Trials of paired swaps in a nanobody against a bacterial STAS domain-containing protein

The target was a STAS domain-containing protein from Pseudoalteromonas, and the binder was a nanobody; residues are numbered sequentially along each chain.

Target sequence: MIGHGKISCTWQSNILHLNVFGPFNVIGVKSAFEELKKQATICSQDTWYRIDVIDEQTLGCPEVMKIIGQTYVWSLENNCQMIAIVCANRVQLSLLNAFIEKSGLNIRAFTNQEEAIATLHNLSTQRG

Starting nanobody sequence: EVQLQASGGGLVQAGGSLRLSCAASGRTGSIIASAWFRQAPGKEREFVTAIHFAVGYRSYTDSVKGRFTISRDNAKNTVYLEMNSLKPEDTAVYYCATVVRSRGNRLRYEEVYNYWGQGTQVTVSS

The predicted pose of the binder on its target:
Amino acid sequence: MIGHGKISCTWQSNILHLNVFGPFNVIGVKSAFEELKKQATICSQDTWYRIDVIDEQTLGCPEVMKIIGQTYVWSLENNCQMIAIVCANRVQLSLLNAFIEKSGLNIRAFTNQEEAIATLHNLSTQRG
Amino acid sequence: EVQLQASGGGLVQAGGSLRLSCAASGRTGSIIASAWFRQAPGKEREFVTAIHFAVGYRSYTDSVKGRFTISRDNAKNTVYLEMNSLKPEDTAVYYCATVVRSRGNRLRYEEVYNYWGQGTQVTVSS
Repeated sequence: MIGHGKISCTWQSNILHLNVFGPFNVIGVKSAFEELKKQATICSQDTWYRIDVIDEQTLGCPEVMKIIGQTYVWSLENNCQMIAIVCANRVQLSLLNAFIEKSGLNIRAFTNQEEAIATLHNLSTQRG
Repeated sequence: EVQLQASGGGLVQAGGSLRLSCAASGRTGSIIASAWFRQAPGKEREFVTAIHFAVGYRSYTDSVKGRFTISRDNAKNTVYLEMNSLKPEDTAVYYCATVVRSRGNRLRYEEVYNYWGQGTQVTVSS
């Protein structure tokens, strides 16, 4: 069985930047989840932030979406303070906003990457 | 308003199994996650396991990984704890708890949970 979908991870300070390339199947999203865990563990800081820039094909079937959601919960349970998701279109924004409201997770969806980055950067520098 | 009733405890020999139930009633549609905590005599109450309903994410304290499984029956508004390979160290009152509104994702911490059951005793003899 061949996994589909990939992520590319880059740290910028304590913000983990994920570029997400769909479409995913279950094998592919599980593999991406393991890569996320590996990258998050490399960070030496106690707290971190996550930004996902997703492409138009990232959001898929219910089983893939469930696992994507599990990556959010895992991150937040493992010292991630907030997740920003940069959507490729307004359909994705609407779907993610509905998920965010139902799940109660500390996630915010955007359609503008620069706005998402600025939001997380402001939070990370306001440790107070 | 949510009410929780924990049940299924009892006396079992080491190596045995039990299944605990946590039945929810009231405004159950607003529950985001459920957990089990336990308190042994003379000890502080400690986290055992939790499940996040929207995505089915499960977490376990290290001492029960591979032996305990949390699950949910959505139709019955009931969360279960399957306990296998029980040890005398598992002896405790087990409490179920739910969170209705999240303030972030800190499911292992007691202060997150809005509603608590009365507890059910599990005793594991050697």

The structures and the binding outcomes described here were all computed from structural models; none was measured in an experiment.

Trial 1 made two swaps in the starting design, G56→D in the CDR2 loop and R103→G in CDR3. The result was a binder that, compared to the starting design, was predicted to grip the target more firmly. G56 had sat at the margin of the target's K66 and Q70, and D56 stayed just as marginal. R103 had made no steady contact, whereas G103 formed a hydrogen bond, backbone to backbone, with the target's G104. An acidic side chain near the basic K66 is a plausible help, but the two swaps came together and neither can be credited alone. Both were carried forward in the current lead.

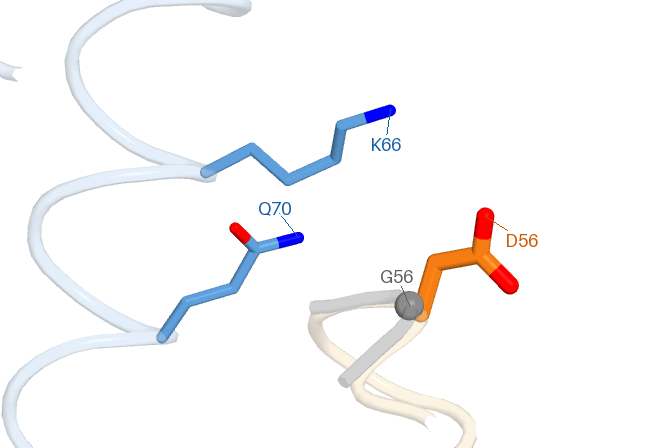
Close-up of G56→D beside the target's K66 and Q70, with the old side chain in gray, the new one in orange and the target's residues in blue. Here and below, any dashes link polar atoms that lie close in one sampled model; a bond that most other predictions lack is treated as absent in the text.

Trial 2 combined two CDR3 swaps, G104→L and L107→K. Their joint effect on binding was predicted to be negative, by a plain margin. In the current lead, L107 lay against the target's E77 and held it with a backbone hydrogen bond; K107 had no steady contact at all. L104 merely grazed the target's E101, much as the binder's G104 had grazed the target's own G104. The whole binder also shifted, and new hydrogen bonds appeared from S59 to E77 and from R101 to the backbones of E101 and K102. These evidently did not make up for what was lost, perhaps because the hold on E77 through position 107 was gone. The current lead stayed as it was.

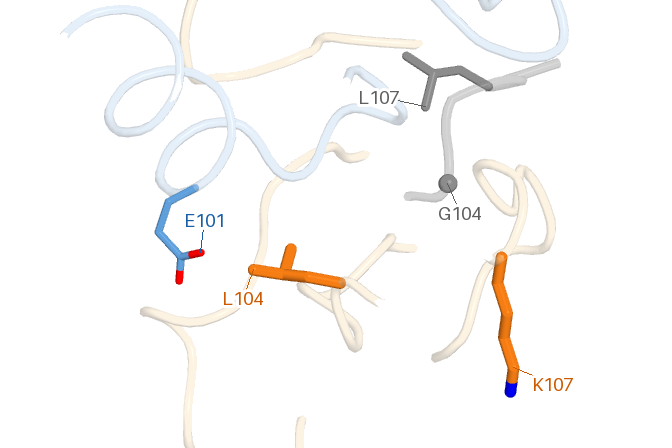
Close-up of G104→L and L107→K near the target's E101, with the old binder laid onto the new pose.

Trial 3 paired N105→T with L107→F, both in CDR3. Put into the current lead, the two swaps were predicted not to alter binding to the target appreciably. N105 had touched the target's L76 and L105 and made a side-chain hydrogen bond to the backbone of N106. T105 kept the two leucines but lost that bond. F107 kept both the contact and the backbone hydrogen bond with E77, and added V73 and L105. The larger aromatic surface may have offset the lost hydrogen bond. The lead was unchanged.

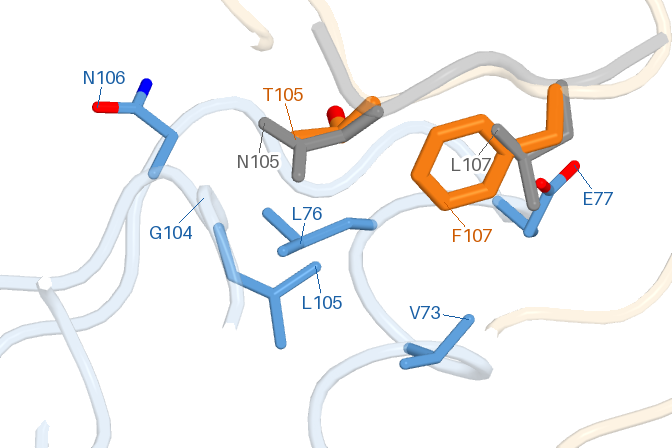
Close-up of N105→T and L107→F among the target's V73, L76, E77, G104, L105 and N106.

Trial 4 joined Y57→T in CDR2 to N105→T in CDR3. In summary, this was a predicted setback, and a large one. Y57 had rested against the target's Q70, V73 and W74. With the swaps in place the model did not settle on a trustworthy placement, so the new contacts cannot be read. N105→T had been tolerated in trial 3 beside a different partner, which casts suspicion on Y57→T: threonine is much smaller than tyrosine and has no ring to cover that surface. The lead was kept.

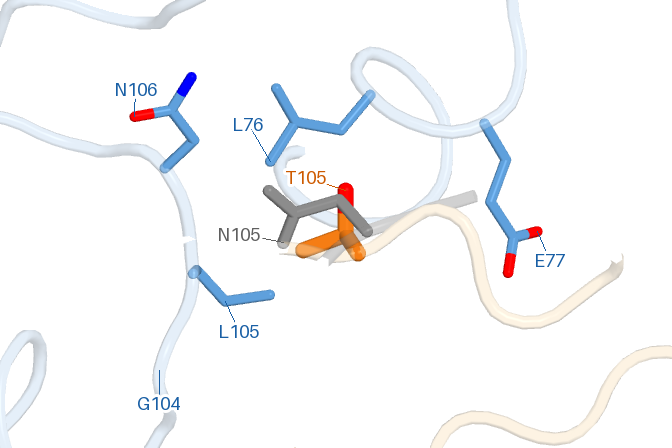
Close-up of N105→T near the target's L76, E77, G104, L105 and N106.

Trial 5 tried Y57→L together with L107→R. The resulting binder was predicted to grip the target far less firmly than the current lead. Again the modelled placement was too uncertain to show what L57 or R107 touched. Leucine is greasy but not aromatic, so losing the ring at position 57 may have mattered; the swap at 107 may equally have contributed. The lead stood.

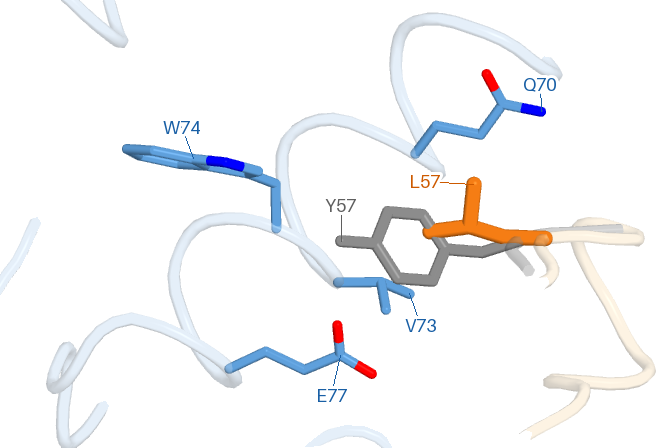
Close-up of Y57→L near the target's Q70, V73, W74 and E77.

Trial 6 tested Y57→F with L107→P. The effect on binding was predicted to be strongly negative. F57 still lay against Q70, V73 and W74, so the visible contacts at that position survived. P107 still touched E77 and gained V73, but the backbone hydrogen bond to E77 disappeared. That loss, or the missing tyrosine hydroxyl, could have contributed, though the contacts do not separate the two or account for so large a drop. The lead did not change.

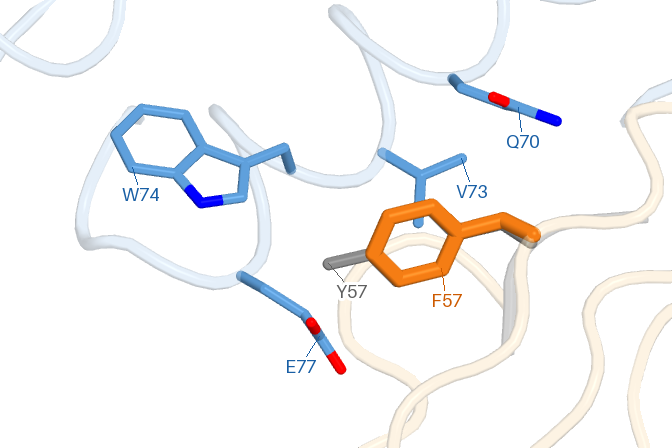
Close-up of Y57→F near the target's Q70, V73, W74 and E77.

Trial 7 changed two neighbors in CDR2, A54→L and V55→E. Placed in the current lead, the pair was predicted to impair binding severely. A54 had touched the target's S103, while V55 had nestled against G69, Q70 and F99 and made a backbone hydrogen bond to Q70. No reliable arrangement emerged for the new side chains. A charged glutamate is a poor replacement for valine beside the aromatic F99, which may explain part of the loss. The lead remained.

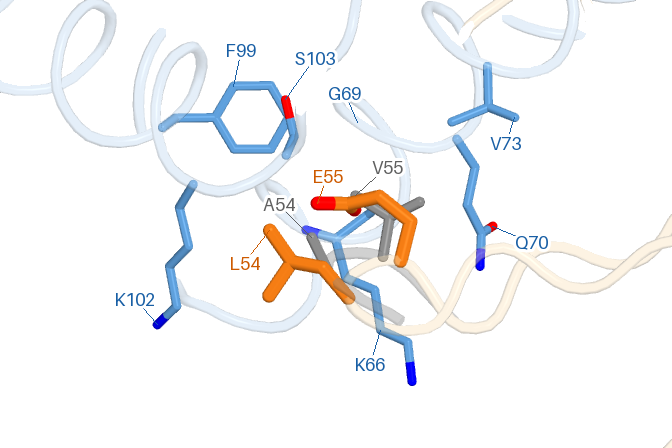
Close-up of A54→L and V55→E near the target's K66, G69, Q70, V73, F99, K102 and S103.

Trial 8 put I32→K in CDR1 and E110→Q in CDR3. In summary, this was a predicted neutral change. I32 had only brushed the target's S103 and G104. K32 lay against K102 and made a side-chain hydrogen bond to its backbone, while D56 now formed a salt bridge with K66. Residue 110 made no steady contact in either form. Setting one lysine beside another may have cancelled some of the gain. The lead was retained.

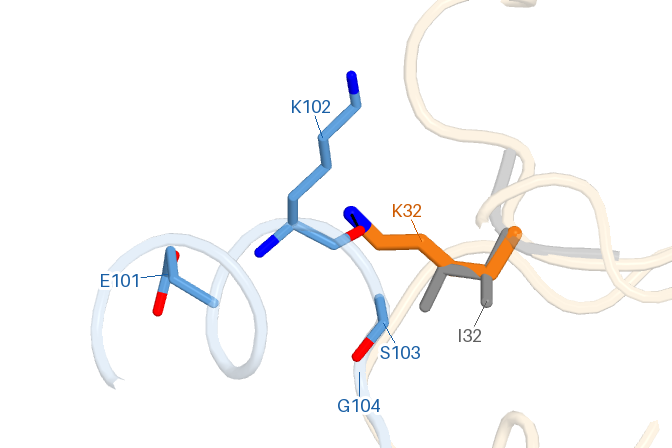
Close-up of I32→K near the target's E101, K102, S103 and G104.

Trial 9 combined I32→A with Y57→W. This binder was predicted to hold the target far less firmly than the current lead. W57 touched the same Q70, V73 and W74 as tyrosine had, and D56 gained a salt bridge with K66. Against that, A32 lost its slight contact, and H52 let go of S103, including a side-chain hydrogen bond to its backbone. The bulkier tryptophan may have disturbed its surroundings, but the contacts only partly explain the size of the fall. The lead was not replaced.

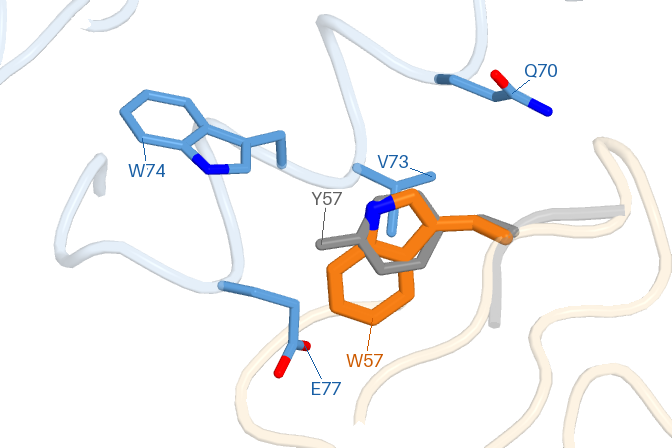
Close-up of Y57→W near the target's Q70, V73, W74 and E77.

Trial 10 made the swaps V55→I in CDR2 and G104→R in CDR3. Their effect on binding was predicted to be strongly negative. No dependable pose was found, so neither new side chain can be assigned contacts. Isoleucine is only slightly larger than valine, whereas arginine brings length and charge where glycine had no side chain, so the second swap may be the more disruptive; the trial does not prove it. The lead held.

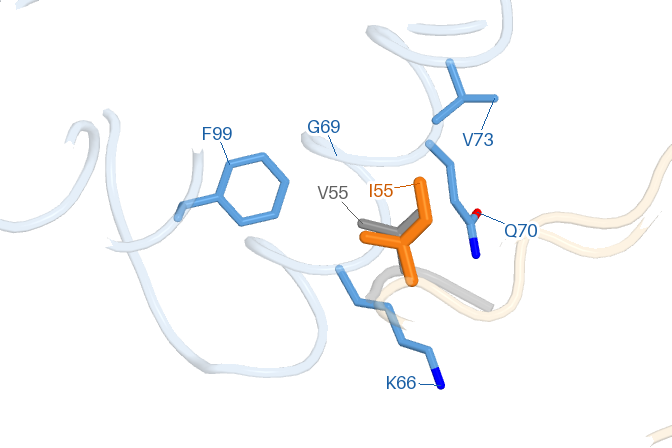
Close-up of V55→I near the target's K66, G69, Q70, V73 and F99.

Trial 11 brought A54→L in CDR2 together with N105→I in CDR3. Swapped into the current lead, the pair was predicted to boost binding by a large margin. L54 reached F99 and K102 as well as S103. I105 gave up L76 and the hydrogen bond to N106, but lay against the target's G104 and L105 and bonded backbone to backbone with G104. Nearby, R106 gained a side-chain hydrogen bond to the backbone of C80, and R108 a salt bridge with E77, while H52 lost its touch on L105. The added greasy surface probably helped, although the two swaps cannot be ranked. Both were carried forward, and the new lead had L54 and I105.

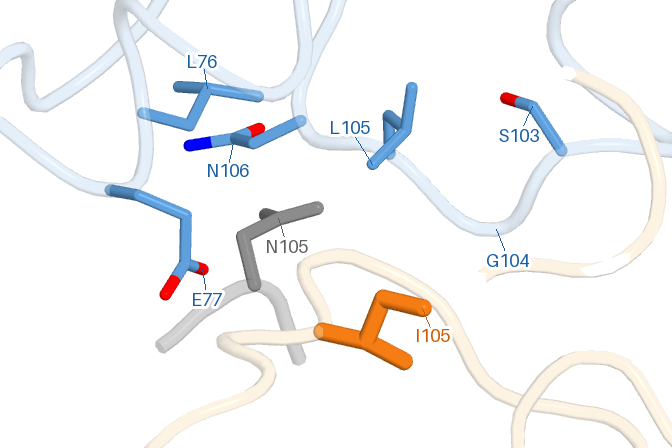
Close-up of N105→I near the target's L76, E77, S103, G104, L105 and N106.

Trial 12 added I32→Y in CDR1 and N114→D in CDR3 to this lead. In summary, the change was predicted to be neutral. I32 had skimmed K102, S103 and G104, and Y32 lay more fully against all three. Residue 114 touched nothing steadily before or after. Elsewhere, the binder's G104 and I105 lost their backbone bonds to the target's G104, G103 gained one, and R108 lost its salt bridge with E77. The wider aromatic contact may have been paid for by these losses. The lead was unchanged.

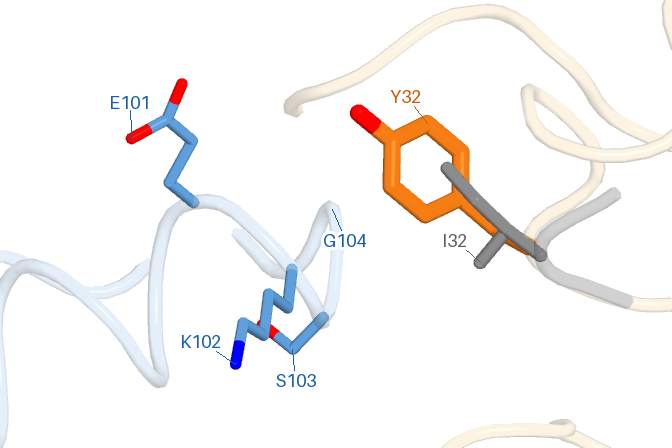
Close-up of I32→Y near the target's E101, K102, S103 and G104.

Trial 13 paired Y57→D with G104→Y. The product was predicted to grip the target far less firmly than the current lead. D57 kept Q70 and V73 but lost W74. Y104 touched N106 in place of the binder's former backbone bond to the target's G104, and R106 lost its hydrogen bond to C80. A small, charged aspartate is ill suited to replace an aromatic ring against V73 and W74, a likely part of the cause. The lead stayed.

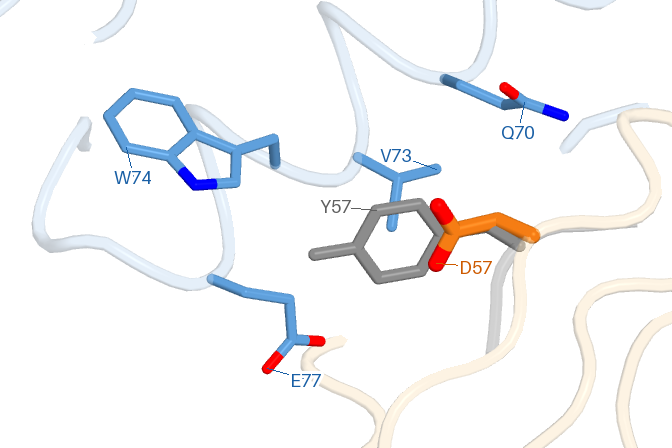
Close-up of Y57→D near the target's Q70, V73, W74 and E77.

Trial 14 returned to I32→Y, now with H52→Y in CDR2. The effect on binding was predicted to be plainly negative. Y52 kept V73 and the side-chain hydrogen bond to the backbone of S103, but exchanged its packing against S103 for L105. Y32 touched only S103. The backbone bonds from G104 and I105 to the target's G104 were lost, as was R106's bond to C80. Since I32→Y had been neutral in trial 12, the bulkier tyrosine at 52 is the likelier culprit, though not a proven one. The lead was kept.

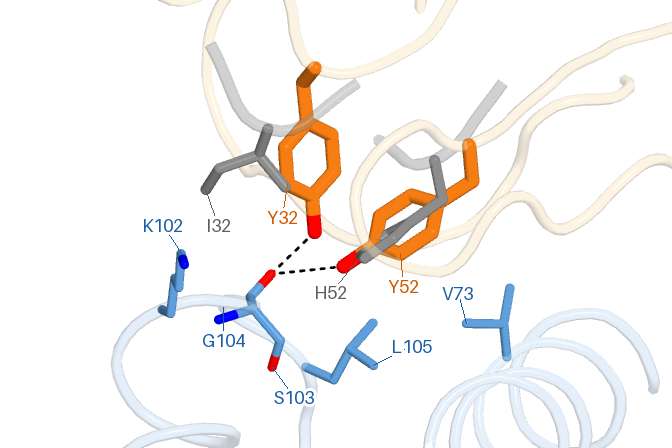
Close-up of I32→Y and H52→Y near the target's V73, K102, S103, G104 and L105.

Trial 15 made two conservative CDR3 swaps, V99→I and R108→K. Put into the current lead, they were predicted to leave binding essentially unaltered. K108 only grazed E77, where R108 had formed a salt bridge. Residue 99 had no steady contact in either form, and S102 gained a contact with the target's G104. Keeping a positive charge near E77 may have been enough. The lead was not displaced.

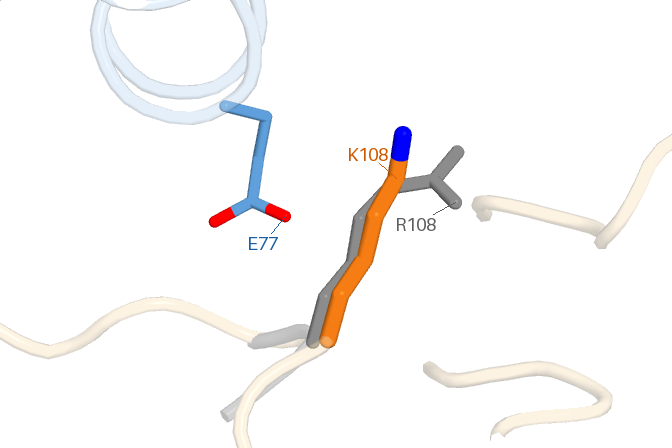
Close-up of R108→K near the target's E77.

The best design overall was therefore the one from trial 11, predicted to bind far better than the starting nanobody. It carried G56→D, R103→G, A54→L and N105→I.

Best design sequence: EVQLQASGGGLVQAGGSLRLSCAASGRTGSIIASAWFRQAPGKEREFVTAIHFLVDYRSYTDSVKGRFTISRDNAKNTVYLEMNSLKPEDTAVYYCATVVRSGGIRLRYEEVYNYWGQGTQVTVSS

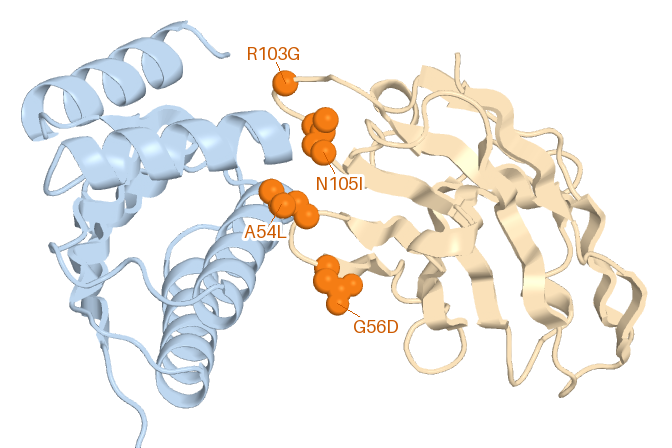
The whole final complex, with the target in pale blue, the binder in pale orange and the side chains that differ from the start shown as orange spheres.

Taken together, the predictions favor a binder that covers the target's Q70, V73 and W74 with a tyrosine at position 57. Threonine, leucine, phenylalanine, tryptophan and aspartate there all coincided with large losses, though always beside a second swap. Close by, V55 suits the pocket formed by G69, Q70 and F99; glutamate and isoleucine both accompanied heavy losses, again in pairs. A leucine at 54 and an isoleucine at 105 looked favorable together, offering greasy surface to F99 and L105. The leucine also appeared in the failed trial with V55→E, so its benefit may depend on its neighbors. H52 is best left alone, since it reaches S103 and its one replacement, tyrosine, came with a loss.

Around E77, the predictions favor keeping the backbone hydrogen bond from position 107. Leucine and phenylalanine preserved it, while lysine and proline lost it in weaker designs. A basic residue at 108 suits the acidic E77, and lysine seemed to serve about as well as arginine. Position 104 is safest as glycine, as leucine, arginine and tyrosine all appeared in weaker binders, although never alone. Position 32 looks forgiving: lysine and tyrosine were each tolerated in at least one pairing. Aspartate at 56 and glycine at 103 are reasonable to keep as a pair, with their separate worth unresolved. What to avoid, on this evidence, is charge at 55 or 57, bulk at 104, and any change at 107 that gives up the backbone bond to E77.